# Side-chain swaps in a minibinder against a PepSY domain-containing protein

The target was a bacterial PepSY domain-containing protein.

Target sequence: MRILCMFSVFLVLLTNVAKADDRPFTSDNTQAEYLKTLEFSGILLNASVDELIEHFKAQGFSNIQDMPLGLKGRNVSMRNPDAMGSSVTIMDVPSTGVRNATIGLRSASKGKTWKVMPYGSDLQGIVDTLCDGKIEQESSQTEAIHCAEDSGILYIFAHVTDDSGVKYRLNVMATAASMLRVSYSHN

Starting binder sequence: MSEKELIEFLEKIVEDMNEKEFRKVMKELDKEHEEMEENEDYDYEDYEDLIRVMDDLFATYNAKEAKED

Co-folded model of the target and the binder:
């Protein structure tokens, strides 16, 4: 609790810029299909809420929260104590059609780059497919799809609209050694 | 602070947060996390709180980006 208060104050001090432009979307049905069918660590990111819960339960995760979000929405939180507190968070908002899934995976390996971590080949496959293998040294907010590496942290951002107008967002932050975060959403 | 209270607080914070600010905050929290792991004198509750804040911030920011556009 004490560290939460410290980081809350720190977060407020860091938010000193007026709202900036959102990252644009690209209309690309091939890349949208890739994102819609993307699996990460044996999980389909676009799976239903109940499919994600069942899948992660099979991997040793357990629900710590499964709370209503509005009338028919859900906010689900899962953790796996046997995997260093790895986490899954799912937000489902049927009234708007928004669904987000966020996966936090931990590794005991320190001092290594994202490339040699257990999920490094999965991440490289995403970079190869979405960014043609190109990793830049600084992120850009003007590109719908962008792969960057800064101080050993891999960032992937992808904003894609399919022919039906469905929006897909992928956000990856893979830090050196111990923390991998993947967020996937569609509307 | 409960998980619900933390998420509600983070929702207010991320509302005006752009991608550059988000990356900066996450990078700084990641530095704190790595420093804590290197220092075996850390408070276990503070360690778990940091991980929870990082996970919730990441999820909340991306959920905000997914909503209404």
């Amino acid at each position: 609790m004490r560290i939460l208060c410290m980081f809350s104050v720190f977060l407020v001090l860091l938010t000193n810029v007026a709202k900036a432009d959102d990252r644009p979307f690209t209309s690309d049905n091939t890349q949208a299909e890739y994102l819609k069918t993307l699996e990460f660590s044996g999980i389909l990111l676009n799976a239903s809420v109940d499919e994600l819960i069942e899948h992660f339960k099979a991997q040793g995760f357990s629900n710590i929260q499964d709370m209503p979000l509005g009338l028919k929405g859900r906010n689900v939180s899962m953790r796996n104590p046997d995997a260093m507190g790895s986490s899954v968070t799912i937000m489902d908002v049927p009234s708007t059609g928004v669904r987000n899934a966020t996966i936090g995976l931990r590794s005991a390996s320190k001092g290594k780059t994202w490339k040699v971590m257990p999920y490094g080949s999965d991440l490289q496959g995403i970079v190869d497919t979405l960014c043609d293998g190109k990793i830049e040294q600084e992120s850009s907010q003007t590109e719908a799809i962008h792969c960057a590496e800064d101080s050993g942290i891999l960032y992937i951002f992808a904003h894609v609209t399919d022919d039906s107008g469905v929006k897909y967002r992928l956000n990856v932050m893979a830090t050196a050694a111990s923390m991998l975060r993947v967020s996937y959403s569609h509307n | 602070m409960s998980e619900k209270e933390l998420i509600e607080f983070l929702e207010k914070i991320v509302e005006d947060m752009n991608e550059k600010e988000f990356r900066k905050v996450m990078k700084e929290l990641d530095k704190e996390h790595e420093e804590m792991e290197e220092n075996e004198d850390y408070d276990y509750e503070d360690y778990e709180d940091l991980i929870r804040v990082m996970d919730d911030l990441f999820a909340t920011y991306n959920a905000k980006e997914a909503k209404e556009d």

All structures and binding effects described here were computed and should not be taken as laboratory measurements.

## Trial 1: I51→L

I51, in the binder's third helix, rested against target M179. Engineered into the starting design, I51→L tightened predicted binding, and the variant became the current lead. Leucine kept M179 and also reached target R106, while binder Y47 gained contact with target M84. Leucine is equally nonpolar but branches farther from the backbone, which probably suited both the helix and this surface.

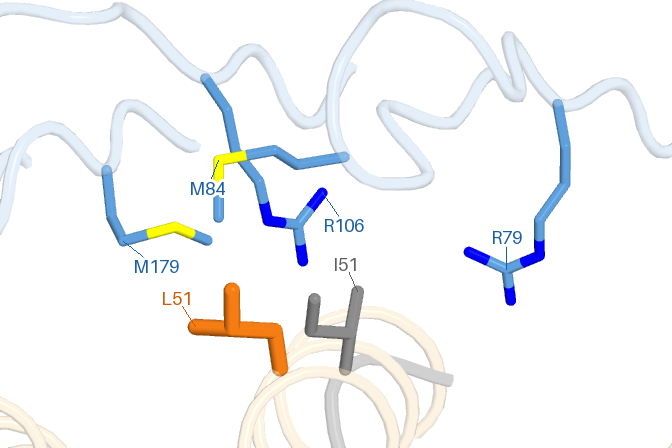
I51→L near target R79, M84, R106 and M179, with the old side chain gray, the new one orange and target residues blue. These views use one predicted model apiece and draw its polar contacts as dashes; the text counts only contacts that most of the models share.

## Trial 2: L10→F + D49→L + L51→H

Binder L10, in the first helix, grazed target L13. D49 contacted target M1 and C5 and hydrogen-bonded to the R2 backbone, and L51 lay against R106 and M179. The three swaps yielded a binder predicted to grip less firmly than the current lead, and were dropped. F10 met target F7 and H51 kept leucine's partners, but L49 had no stable contact. The lost hydrogen bond or a more polar residue beside M179 could have been responsible.

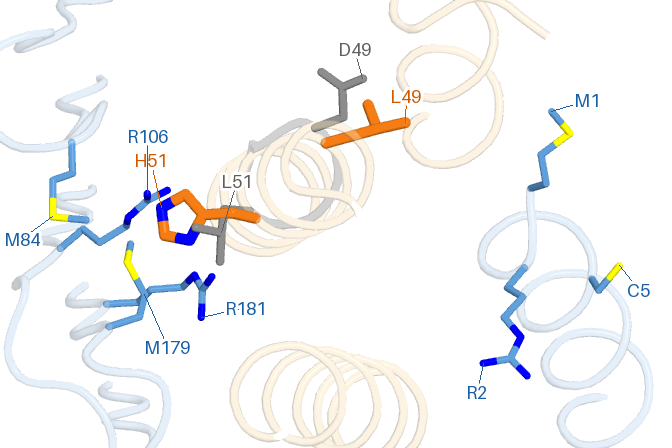
L51→H and D49→L with target M1, R2, C5, M84, R106, M179 and R181.

## Trial 3: L29→I

L29, in the binder's second helix, sat against the helical target residue V12. Carrying L29→I, the binder was expected to attach far less firmly, so leucine stayed. Isoleucine only brushed target V9, and binder F58 lost target T102. Branching next to the backbone may have spoiled the fit against the target helix, although the contacts hardly explained so large an effect.

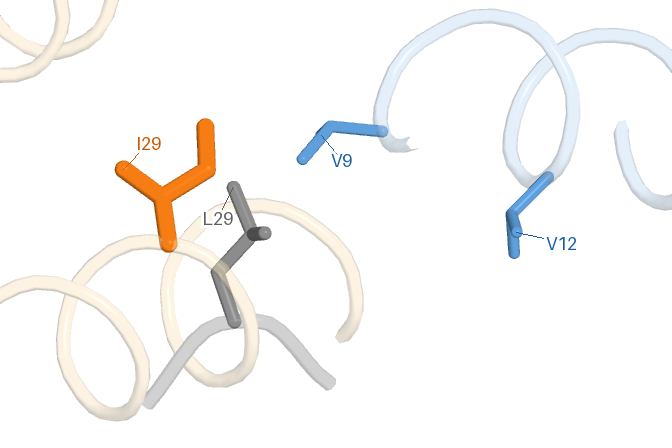
L29→I beside target V9 and V12.

## Trial 4: M26→I + D49→N + A66→S

Binder M26 touched target M173 and R181, D49 held the target's N-terminus, and A66 lay loosely near R169 and its neighbors. In this variant, predicted recognition was poorer than in the current lead, which was retained. The binder shifted position, and S66 met target F25 and hydrogen-bonded to R169. However, I26 kept only M173, and N49 made no lasting contact. Both replacements of D49 had thus lost its contacts, but neither was tested alone.

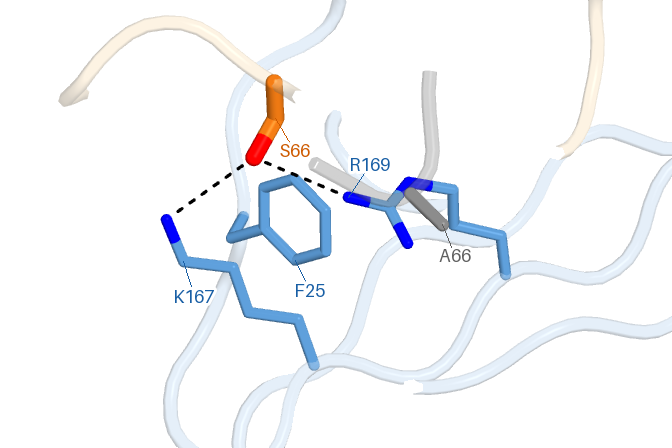
A66→S with target F25, K167 and R169, the old binder laid onto the new pose.

## Trial 5: K20→F

K20, in the binder's second helix, contacted target A18 and A20 and made a backbone hydrogen bond to Q141. With K20→F, computed binding stayed about the same, and the swap was not kept. Phenylalanine moved to target V17 and preserved the backbone bond, apparently trading one small nonpolar contact for another.

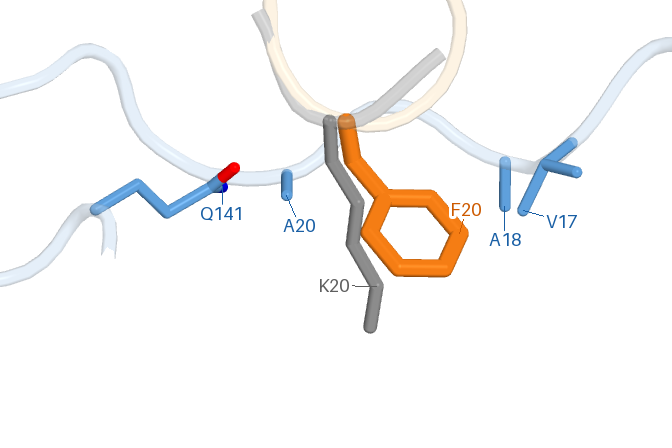
K20→F near target V17, A18, A20 and Q141.

## Trial 6: D30→F + R52→H + N62→L

Binder D30 lay against target I153 and hydrogen-bonded to T175. R52 sat near the like-charged target R79, and N62 touched S183 and hydrogen-bonded to N171. The binder carrying these swaps greatly underperformed the current lead in predicted binding and was discarded. It could not be placed reliably on the target, so no new contacts could be read. Removing two hydrogen-bonding side chains was a possible cause.

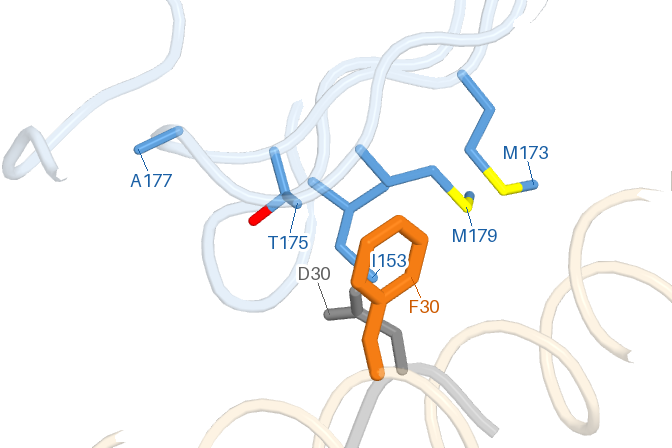
D30→F with target I153, M173, T175, A177 and M179.

## Trial 7: D30→Y

Here binder D30, the second-helix partner of target I153 and T175, was changed alone. The swap strengthened modelled binding, and the variant became the current lead. Tyrosine spread over target I153, M173, T175 and M179 and hydrogen-bonded to R181. A ring with a polar tip probably suited this largely nonpolar patch better than a short, charged side chain. The result also argued against aromatic bulk at position 30 as the sole problem in trial 6.

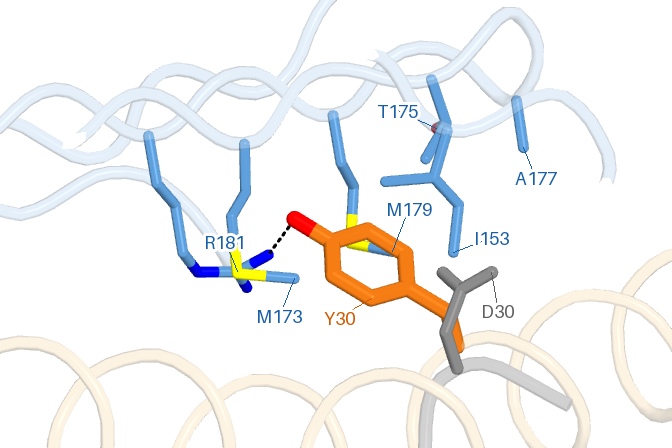
D30→Y with target I153, M173, T175, A177, M179 and R181.

## Trial 8: K24→V + F58→Q + A63→Y

Binder K24 touched target V12 and hydrogen-bonded to T15. In the third helix, F58 covered target T102, N171, M173 and R181 through S183, while A63 met M91. The swaps yielded a binder with a much weaker predicted grip, and none was kept. The pose moved, with V24 meeting target L13 and Y63 reaching L69, M91, V93 and V98. Q58 retained only T102, R181 and S183. Losing the broad phenylalanine contact was a plausible, though not isolated, cause.

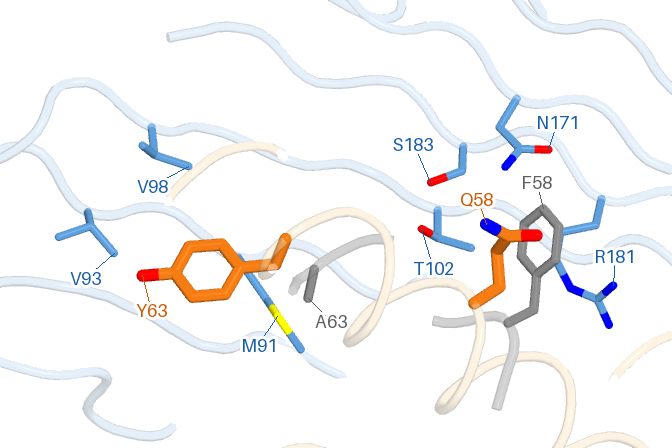
F58→Q and A63→Y with target M91, V93, V98, T102, N171, R181 and S183.

## Trial 9: V25→K + R52→Y + D55→H

Binder V25 nestled against target V9, V12 and L13. R52 faced target R79, and D55 formed salt bridges with R79 and R181. Carrying all three swaps, the binder was predicted to attach more firmly and became the current lead.

K25 hydrogen-bonded to the backbone of target V12 and T15 and to the T15 side chain. Y52 lay against R79 and G85, while H55 contacted the strand residues S87, V88, T102 and I103 and hydrogen-bonded to T89. Relief of charge repulsion and fuller coverage of the strands may together have outweighed the lost salt bridges.

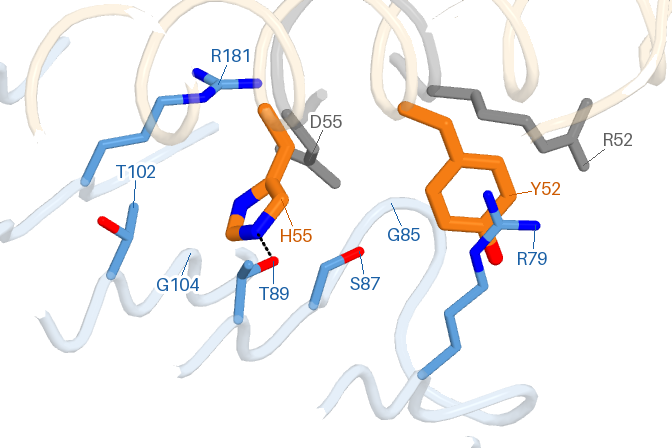
D55→H and R52→Y with target R79, G85, S87, T89, T102, G104 and R181.

## Trial 10: M26→Y

In the current lead, binder M26 touched only target M173. In the M26→Y variant, predicted recognition was roughly equal to that of the lead, so methionine stayed. Tyrosine kept M173 and added a hydrogen bond to target R181, while binder H55 lost target V88. The site evidently had room for a ring, but the added contacts brought no clear benefit.

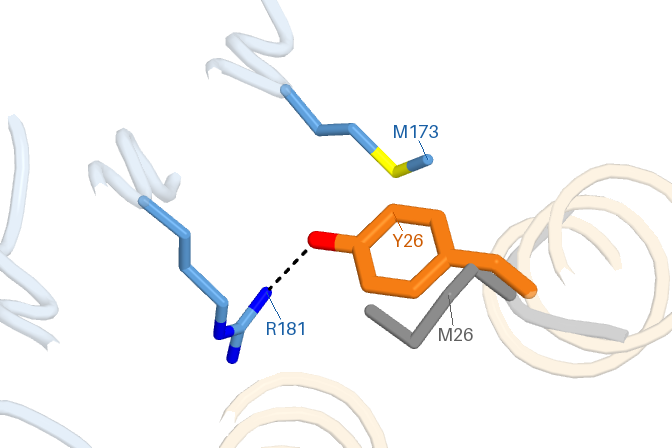
M26→Y beside target M173 and R181.

## Trial 11: D43→E

D43, in the loop between the binder's second and third helices, had no persistent target contact in the current lead. With D43→E, computed binding held steady, and the swap was not adopted. Glutamate found no partner either, consistent with a charge-preserving change away from the interface.

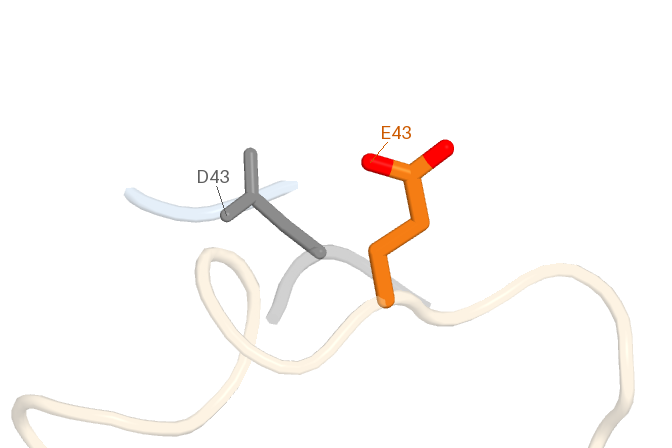
D43→E, with the old binder laid onto the new pose and no target residue close enough to draw.

## Trial 12: E34→A

E34, in the binder's second helix, only skimmed the target loop residue A177. The binder carrying E34→A about matched the current lead in predicted binding and did not replace it. Alanine made no regular contact, which suggested that the glutamate had contributed little.

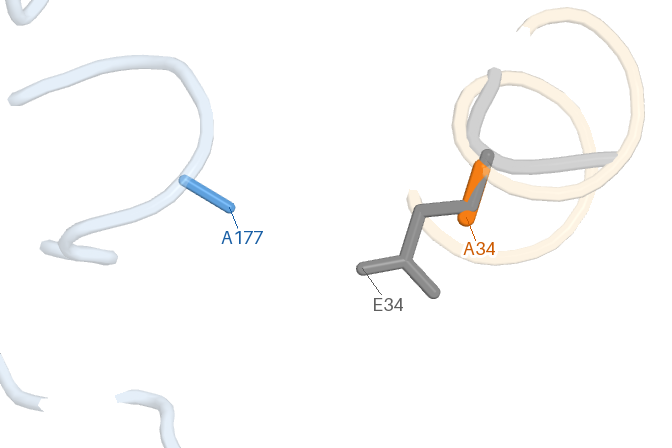
E34→A near target A177.

## Trial 13: E3→Y + D43→Y

E3, in the binder's first helix, formed a salt bridge with target R79, whereas D43 had no partner. Introduced into the current lead, the pair left predicted binding essentially intact and was not carried forward. Y3 lay against target I64 and Q65 and hydrogen-bonded to S77, perhaps compensating for the salt bridge. Y43 remained unengaged.

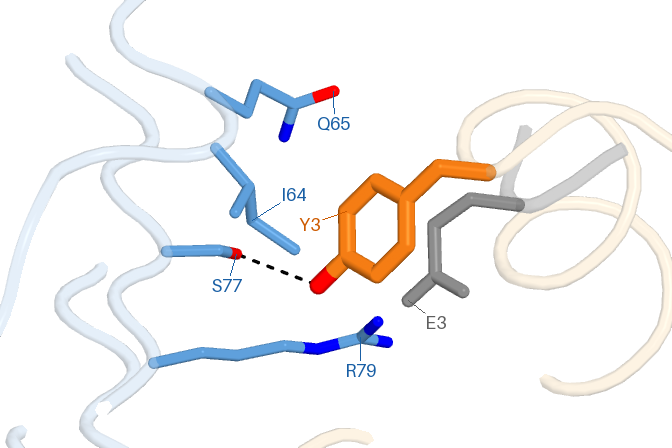
E3→Y with target I64, Q65, S77 and R79.

## Trial 14: M17→Y + L29→N + M54→E

M17, in a binder loop, had no stable target contact. L29 rested on target V9 and V12, and M54, in the third helix, on R181. The swaps yielded a binder expected to grip far less firmly, and the current lead stood. No dependable bound arrangement emerged. Making two nonpolar interface residues polar probably disrupted packing, in keeping with the sensitivity of position 29 in trial 3, but individual effects were unresolved.

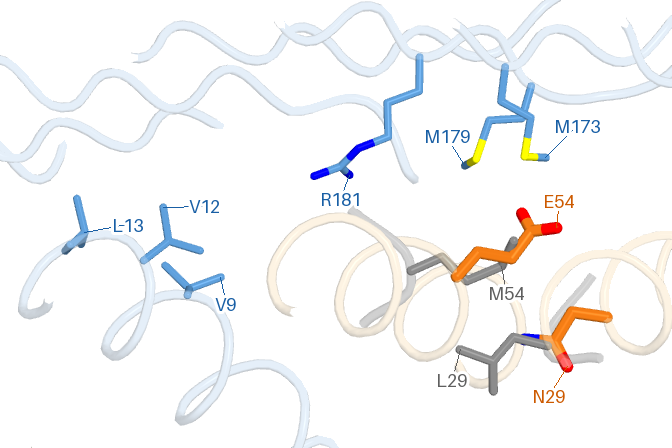
M54→E and L29→N with target V9, V12, L13, M173, M179 and R181.

## Trial 15: Y30→D + Y52→R + H55→D

These swaps restored three starting residues. Binder Y30 had been touching target T175, Y52 lay on R79 and G85, and H55 spanned the strands around T89 and T102. Carrying the reversions, the binder was predicted to attach much less firmly, so they were rejected.

D30 touched target I153 and T175, R52 scarcely reached R79, and D55 formed salt bridges with R106 and R181. As a group, the rings appeared to serve this surface better than the charged residues, and the remaining K25 did not sustain the earlier gains.

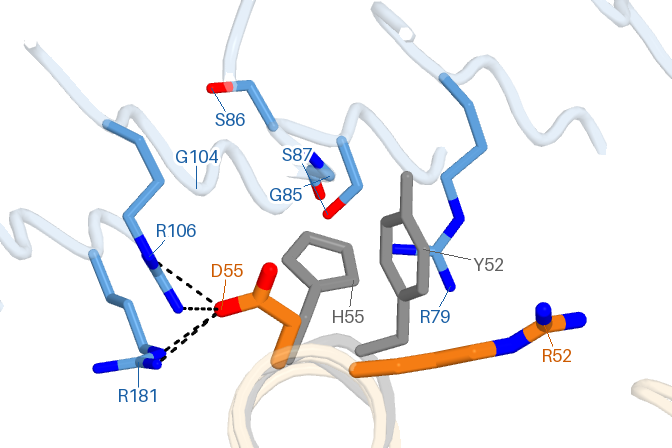
H55→D and Y52→R with target R79, G85, S86, S87, G104, R106 and R181.

## Trial 16: R23→M + M26→Y

Binder R23, in the second helix, hydrogen-bonded to target S139 and touched Y155, while M26 contacted M173. In this variant, predicted recognition improved, and it became the current lead. M23 settled against target Y155, F157 and M173, and Y26 touched I153 and M173 and hydrogen-bonded to R181.

Because M26→Y alone had been neutral on the same lead, the gain pointed to R23→M, by itself or in cooperation with Y26. Flexible, uncharged methionine likely suited the aromatic patch better than arginine.

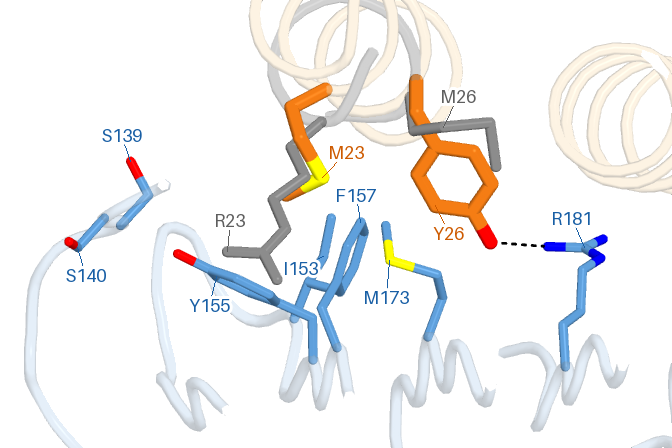
R23→M and M26→Y with target S139, S140, I153, Y155, F157, M173 and R181.

## Trial 17: E19→Y + E37→S + D69→K

Binder E19 formed a salt bridge with target R23 and touched Q141 and F157, and E37 paired with target K110. The C-terminal D69 paired with target R169, hydrogen-bonded to N187 and contacted F25 and K167. With these swaps, computed binding fell sharply, and they were dropped. The complex could not be modelled with confidence. Removing three acidic partners of basic residues, while placing lysine near K167 and R169, probably undermined charge complementarity.

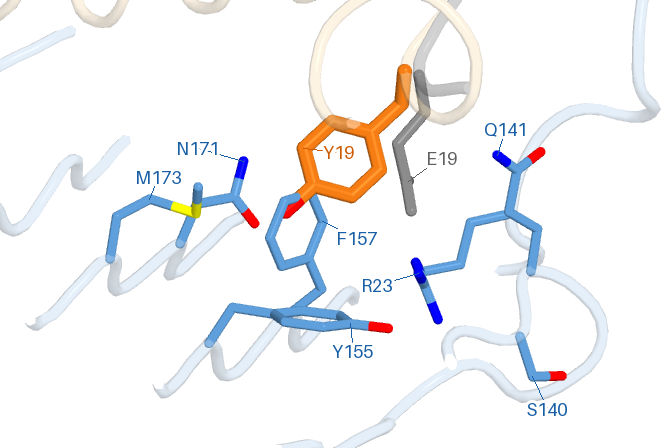
E19→Y with target R23, S140, Q141, Y155, F157, N171 and M173, the variant laid onto the earlier design's pose.

## Best design and target preferences

The best design came from trial 16 and carried R23→M + V25→K + M26→Y + D30→Y + I51→L + R52→Y + D55→H. Its interface was modelled confidently, and its predicted binding far exceeded that of the starting design.

Best binder sequence: MSEKELIEFLEKIVEDMNEKEFMKKYKELYKEHEEMEENEDYDYEDYEDLLYVMHDLFATYNAKEAKED

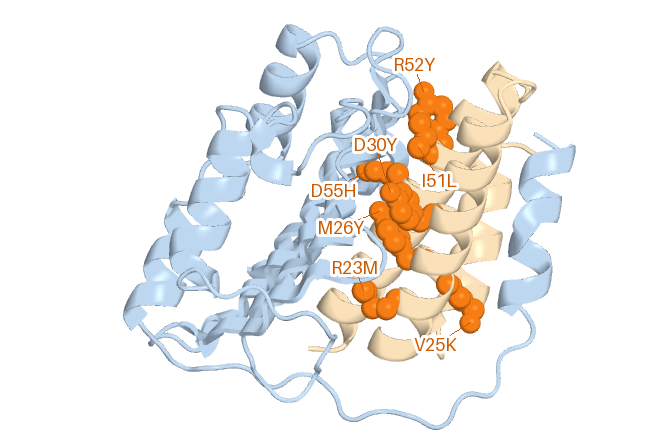
The whole final complex, with the target pale blue, the binder pale orange and side chains that differ from the start as orange spheres.

The predictions favored nonpolar and aromatic side chains from the binder's second and third helices over the target's strands. These included methionine at 23 against target Y155, F157 and M173, tyrosine at 30 over I153 and T175, and leucine at 51 beside M84 and M179. Position 26 accepted methionine or tyrosine. Y52 near target R79, H55 near T89 and K25 beside V12 were favored as a set, while positions 20, 34 and 43 tolerated the changes tried.

The clearest single change to avoid was replacing binder L29 with isoleucine. Combined swaps also argued, less directly, for keeping F58 at the center, nonpolar M54, hydrogen-bonding N62, D49, and the acidic E19, E37 and D69 opposite target R23, K110 and R169. Overall, the predictions favored close, uncharged packing in the middle of the interface and complementary charges around its edge.